Substitutions in a minibinder against a fumarylacetoacetate hydrolase family protein

The target was a fumarylacetoacetate hydrolase family protein from Actinomycetes.

Target sequence: MRTGHGAGSAVTAPGDDIRLPAVAADQVDYEGEVAVVIGRSASAVSTAEAPSHIAGLTIANDVSARDIQQRAMSGDPTASIGVAKSFDTFKPLGPCLVTTDELTAAIDLRLRTLVNGDVRQDDRTSSFIHGVADLISYLSRYQTLEPGDVILTGTPRGAGVFSGRHLRPGDVVEVEVEHIGTLRNRVRAAPEGASTGT

Starting binder sequence: MEIIKFRGFSMDQDDLFDDFEKYYEDFIEEIKDYYSKEDIEKLKELAKKAAKSVSGKNENGRKILWLDKPIIDLFKYINKLLN

All structures and effects on binding described here were computed, and none was measured experimentally.

The first mutant carried K5S/I72L. In the starting design, the initial reference, binder K5 formed a salt bridge with target D149 and a hydrogen bond with Q143, while helical I72 lay against target V11, T12 and A13. The pair was predicted to be detrimental to binding. S5 made only a hydrogen bond to D149, and L72 lost T12; either the missing charge or the altered packing could have been responsible.

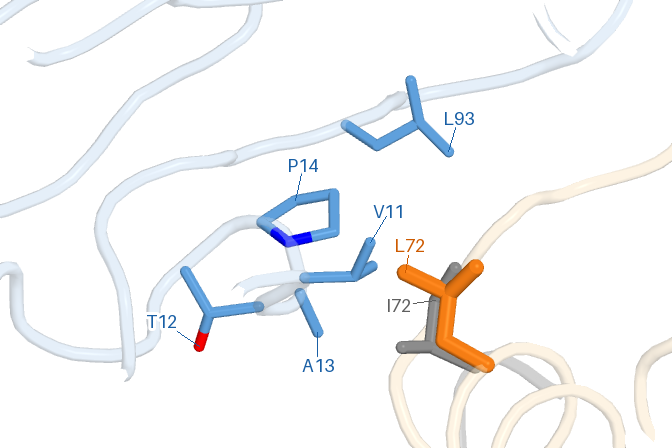
I72L near target V11, T12 and A13, with the old side chain in gray, the new one in orange and target residues in blue. These views use one predicted model apiece and draw its polar contacts as dashes; the discussion ignores those that don't recur across predictions.

E2D/I4T/F6Y altered the binder's first strand and the following loop. E2 had paired with target K91, I4 had touched G6, K91 and L152, and F6 had covered V11, L93 and V150. With these substitutions, predicted affinity fell. The binder shifted, leaving D2 and Y6 without stable partners and T4 against target E146. Shorter or more polar side chains probably anchored this segment less well.

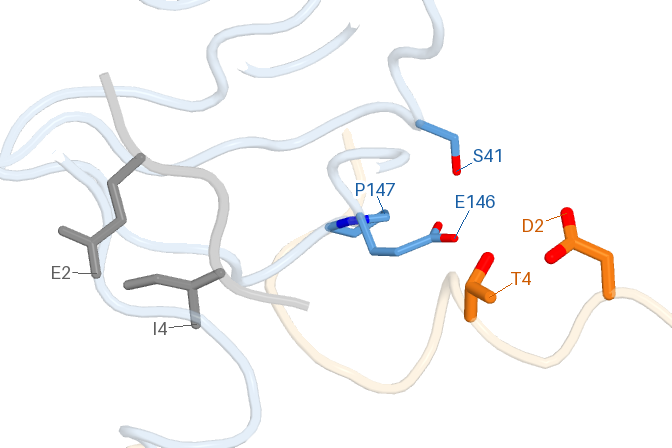
I4T and E2D with target S41, E146 and P147, the old binder superimposed on the new pose.

Next came R7F/F9L/M11Q, in a binder loop where R7 and M11 only grazed the target and F9 contacted its V37, L97 and G148. This combination tended to improve modelled binding and became the reference. F7 took over those three contacts, added target V150 and formed a backbone hydrogen bond with G148. L9 lay against target P147 and G148, and Q11 hydrogen-bonded to S41. The hydrophobic patch may have been better filled from position 7, although the three substitutions were not separated.

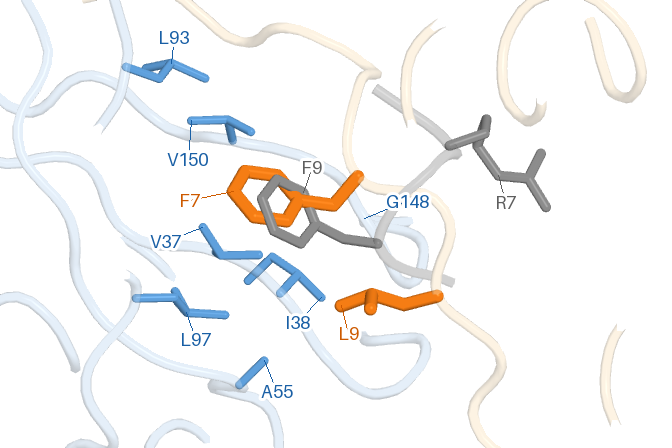
F9L and R7F near target V37, L97, G148 and V150.

F7R/L9F reversed two of those substitutions, replacing the ring on the hydrophobic patch and the leucine beside target P147. Bearing them, the binder was predicted to bind less strongly. R7 contacted target E146 instead, and F9 reached V37 and G148 but not L97. Because binder Q11 was retained, glutamine alone evidently could not supply the full earlier gain.

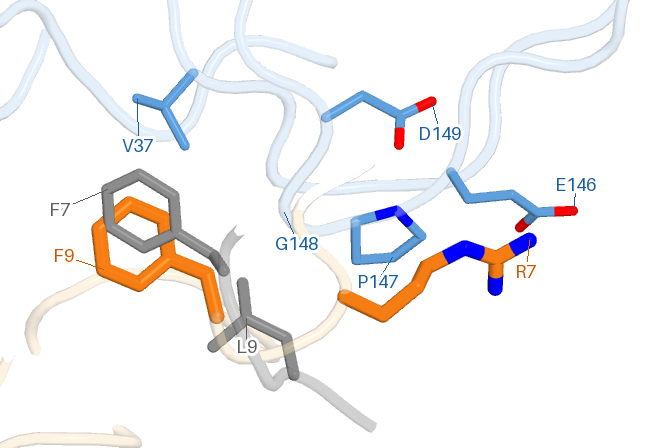
F7R and L9F with target V37, E146 and G148, the old binder superimposed on the new pose.

F7R/L65I/W66Y changed the same ring and two residues of the binder's third strand, where L65 shared a backbone hydrogen bond with target L97 and W66 rested on P95 and C96. Relative to the reference, the set was expected to impair binding. R7 left the patch and Y66 lost P95, whereas I65 kept the backbone bond. Reduced aromatic packing was a plausible cause.

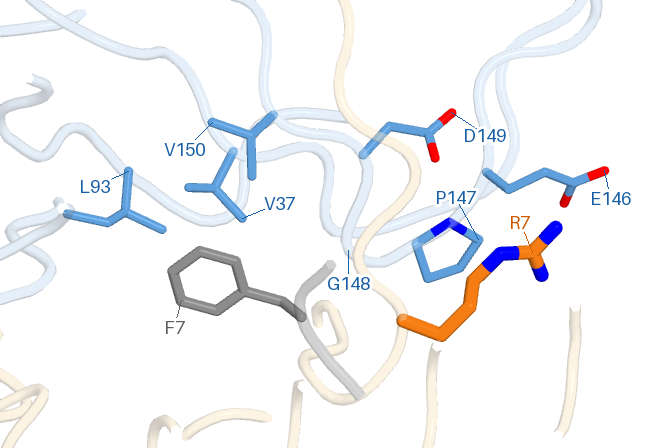
F7R near target V37, E146, G148 and V150.

I72P/K76R lay in the binder's third helix, where I72 touched target V11 and A13, and K76 both packed against V11 and hydrogen-bonded to its backbone. With this pair, computed affinity fell sharply. P72 touched only A13, and R76 kept only the hydrogen bond. Besides the lost packing on V11, proline may have strained the helix, since it lacks a backbone amide hydrogen.

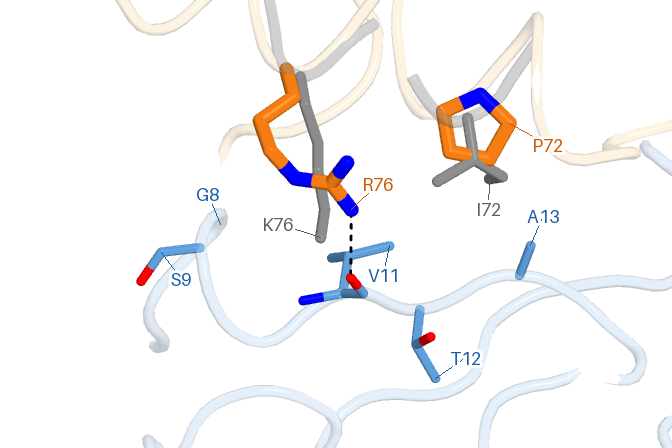
K76R and I72P near target S9, V11 and A13.

In G61A/R62Q/L67F, binder G61 had no stable partner, R62 had contacted target E102 and H179, and L67 had lain along G94, P95 and C96. These substitutions tended to worsen predicted binding greatly. Q62 lost the salt bridge to E102, A61 remained out of contact, and F67 additionally reached target P14, T58 and L97. Lost charge pairing, crowding by the ring or a backbone preference for glycine might have outweighed the added contacts.

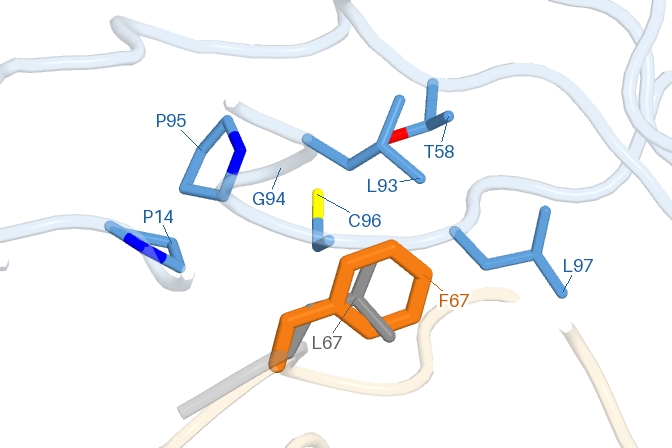
L67F among target P14, T58, P95, C96 and L97.

I3M/F7K/Q11N replaced the binder's I3, which touched target T3, L139 and D149, its F7 on the patch, and its Q11 beside R40, S41 and P147. The resulting binder was modelled as binding less strongly. M3 repacked against target Q143, L145, D149 and I151, and N11 kept the hydrogen bonds to S41 but lost its packing. K7 left the patch, which probably suited lysine no better than arginine.

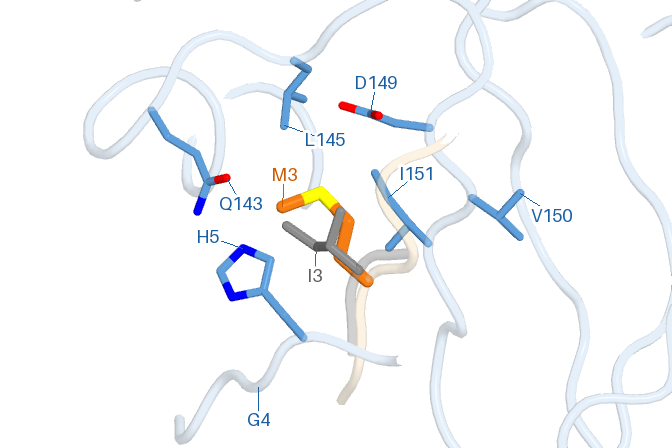
I3M near target Q143, L145, D149 and I151.

L65R/I72L affected a binder residue paired through its backbone with target L97 and another resting on V11 and A13. The combination was predicted to harm binding. R65 preserved the backbone bond, while L72 exchanged V11 for target L93. Both mutants containing I72L had lost ground, suggesting that isoleucine's shape fitted better, although neither isolated the substitution.

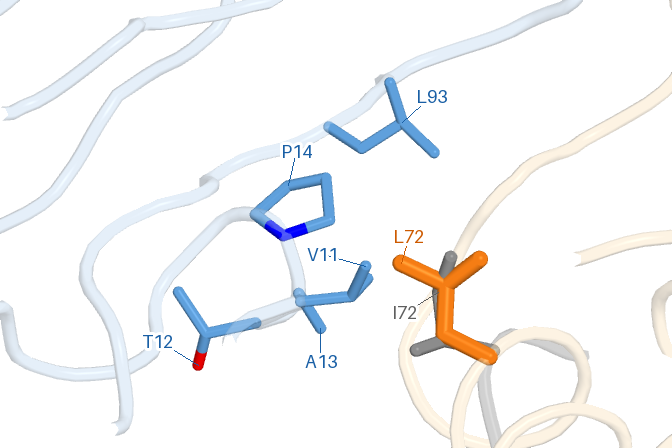
I72L near target V11, A13 and L93.

In F6V/F7K/R62K, binder F6 had touched target G8, V11 and L93, F7 had occupied the adjoining patch, and R62 had paired with E102. With these substitutions, predicted affinity dropped steeply. V6 packed only against target V150, K7 had no lasting contact, and K62 formed a salt bridge with target D101 instead. Removing both neighbouring rings probably sacrificed much of the loop's hydrophobic burial.

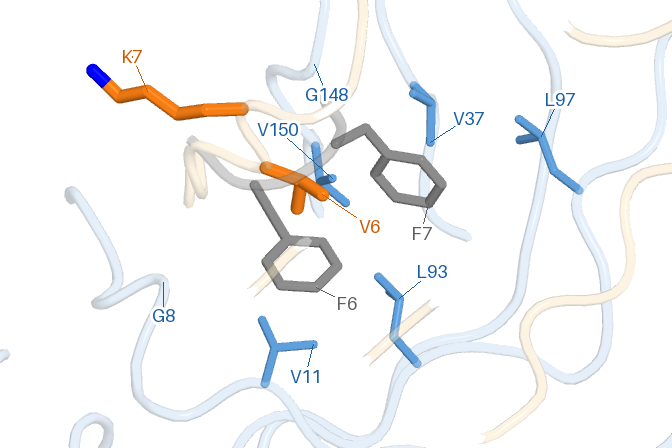
F6V and F7K near target V11, V37, L93, L97 and V150.

F7Y/Q11L/K63E altered the binder's ring on the patch, its glutamine bonded to target S41, and a lysine whose backbone paired with T99. Together they tended to worsen computed binding severely. Y7 made no stable contact, L11 lost the S41 hydrogen bonds, and E63 kept its backbone pairing. The nonpolar patch may have accommodated a hydroxyl poorly, though the lost hydrogen bonds or the charge reversal could also have contributed.

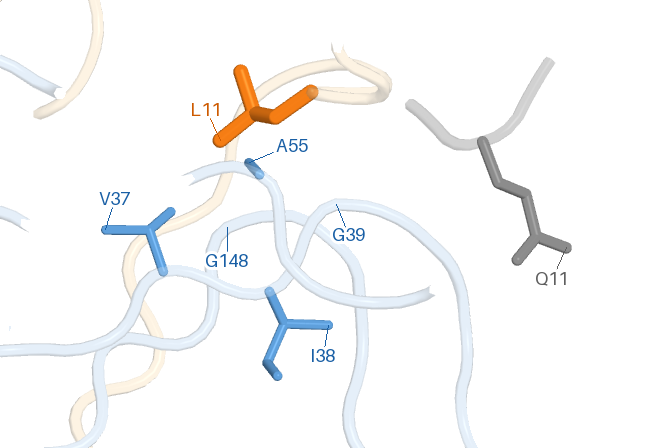
Q11L with target V37, G39 and A55, the old binder superimposed on the new pose.

E2K/I64V reversed the charge of binder E2, which paired with target K91 but lay near the like-charged D62, and shortened I64, which touched C96 and V98. Bearing both, the binder was expected to bind more weakly. K2 paired with target D149, and its backbone bonded to G4 and G6 instead of L152, while V64 kept its partners. Rearranging the first strand may have cost more than relieving the repulsion gained.

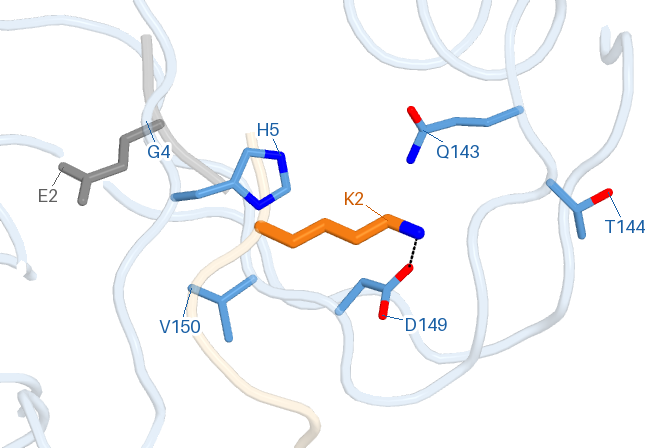
E2K with target G4, H5 and D149, the old binder superimposed on the new pose.

K63W/K69A removed two binder lysines, the first backbone-bonded to target T99 and the second touching A13 and forming a salt bridge with D16. The pair was predicted to be highly detrimental. W63 added packing against T99, but A69 lost the salt bridge and scarcely reached A13. That loss may explain the result, as may disturbance by the bulky tryptophan, since both its neighbours in the strand lost contacts.

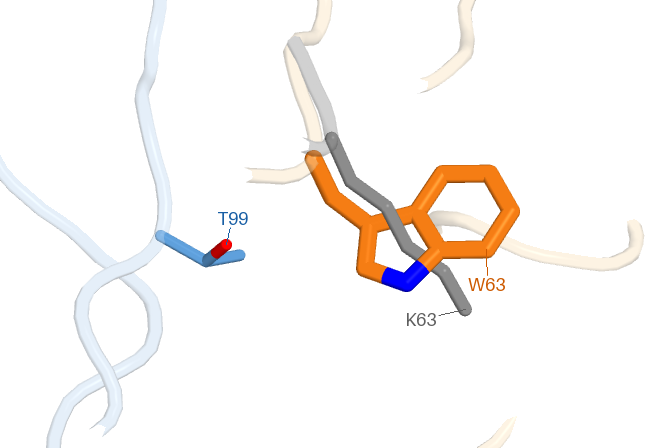
K63W beside target T99.

F7K/R62H/L65K replaced the binder's ring on the patch, its arginine paired with target E102, and its leucine opposite L97. With this set, modelled affinity fell a long way. K7 had no stable partner, H62 hydrogen-bonded to target H179 but lacked the salt bridge, and K65 kept its backbone bond. Every mutant replacing R62 had now suffered a large predicted loss, suggesting a role for arginine, though always alongside other substitutions.

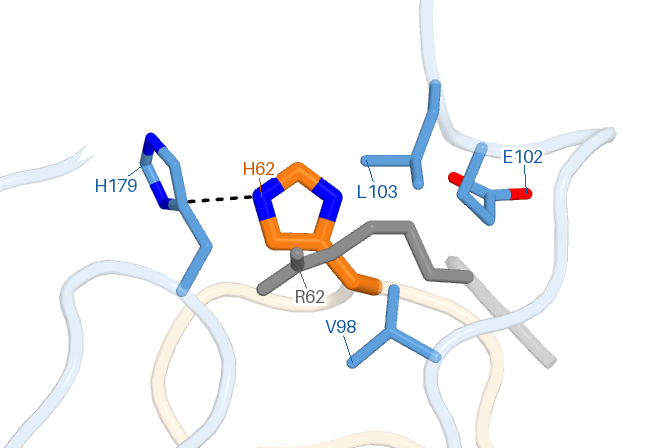
R62H near target V98, E102, L103 and H179.

Q13Y/K69R combined a binder loop position lacking stable contacts with the helical lysine beside target A13 and D16. The pair tended to improve predicted binding and was carried forward as the reference. R69 kept the salt bridge to D16 without touching A13, and Y13 found no lasting partner. Elsewhere, binder R62 gained target V98 and L67 gained T58, but other contacts were lost. The contacts did not clearly explain the improvement.

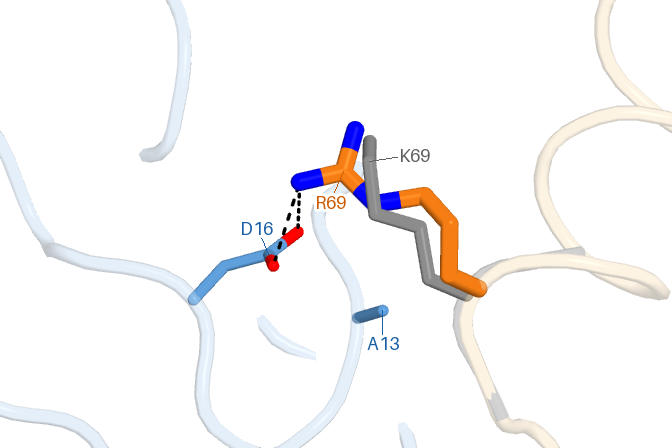
K69R near target A13 and D16.

D15I/E30L/W66P changed two acidic binder residues without stable target contacts, together with the tryptophan on target P95 and C96. So substituted, the binder was predicted to bind less strongly than the new reference. I15 and L30 remained out of contact, and P66 only brushed the tryptophan's former partners. Proline probably offered too little surface and may have distorted the strand.

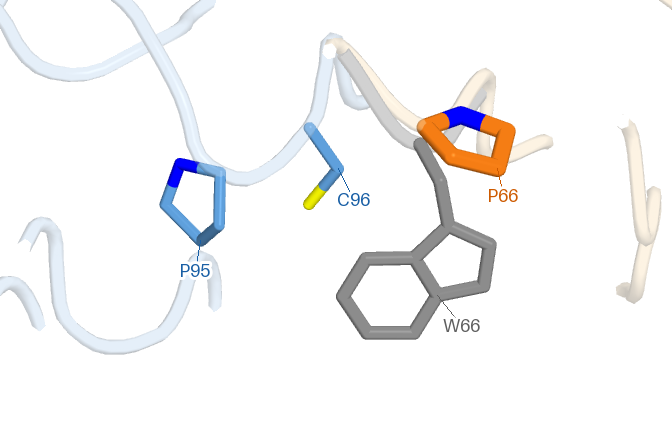
W66P beside target P95 and C96.

In L65I/D68T, binder L65 had both packed against target L97 and bonded to its backbone, while D68 had grazed A13. Relative to the reference, the pair was predicted to be about neutral, and it was not retained. I65 kept the backbone bond without the packing, and T68 made no stable contact. Both positions appeared to tolerate these modest changes.

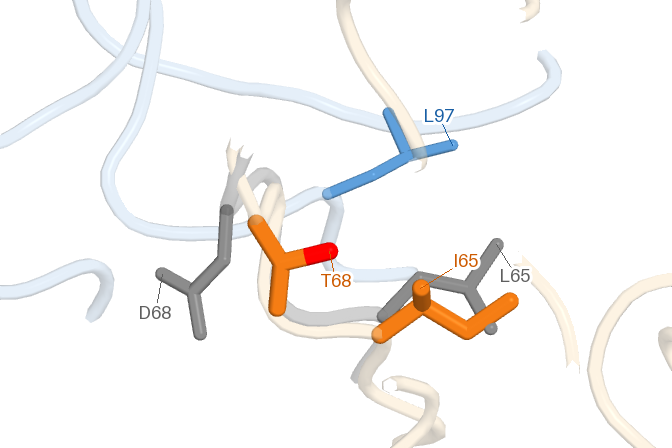
L65I and D68T with target L97.

F17K/L65I/D68E changed those same two residues and binder F17, a loop residue resting on target L97 and T99. With these substitutions, computed affinity fell sharply. Neither K17 nor E68 made stable contact, while I65 kept both interactions with L97. Since L65I had been tolerated alongside D68T, and D68E conserved the charge, loss of the F17 ring was the likeliest cause.

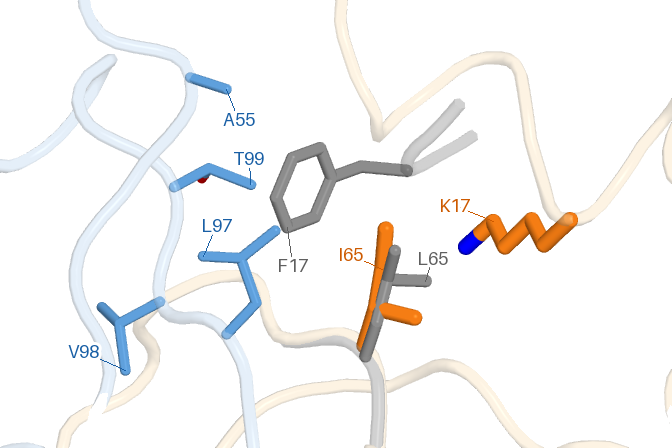
L65I and F17K near target A55, L97, V98 and T99.

The best design overall carried R7F/F9L/M11Q/Q13Y/K69R. It was predicted to bind better than the starting design, and its interface was modelled with confidence.

Final binder sequence: MEIIKFFGLSQDYDDLFDDFEKYYEDFIEEIKDYYSKEDIEKLKELAKKAAKSVSGKNENGRKILWLDRPIIDLFKYINKLLN

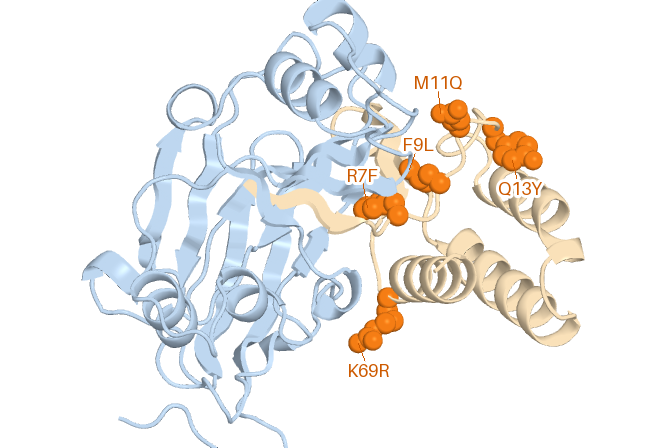
The whole final complex, with the target in pale blue, the binder in pale orange and side chains differing from the start as orange spheres.

Overall, the predictions favored a binder that paired two strands with the target's backbone and flanked them with hydrophobic side chains. In the first strand, this meant nonpolar M1, I3 and I4, with E2 and K5 matching the charges of target K91 and D149. In the loops, it meant phenylalanine at positions 6, 7 and 17, notably F7 on target V37, L97 and V150, accompanied by L9 and a polar Q11 facing target S41. Along the third strand and just beyond, binder I64, W66 and L67 covered the target segment from G94 to V98, and position 65 accepted leucine or isoleucine. Arginines at 62 and 69 met target E102 and D16, while I72 rested on target V11 and A13.

The predictions disfavored mutants with a charged residue or tyrosine at position 7, lysine at 17, proline in the contacting strand or helix, or broken salt bridges, and extra contacts from larger rings at 63 or 67 did not rescue the mutants bearing them. Because substitutions were always made in groups, these preferences remained inferences about the individual positions.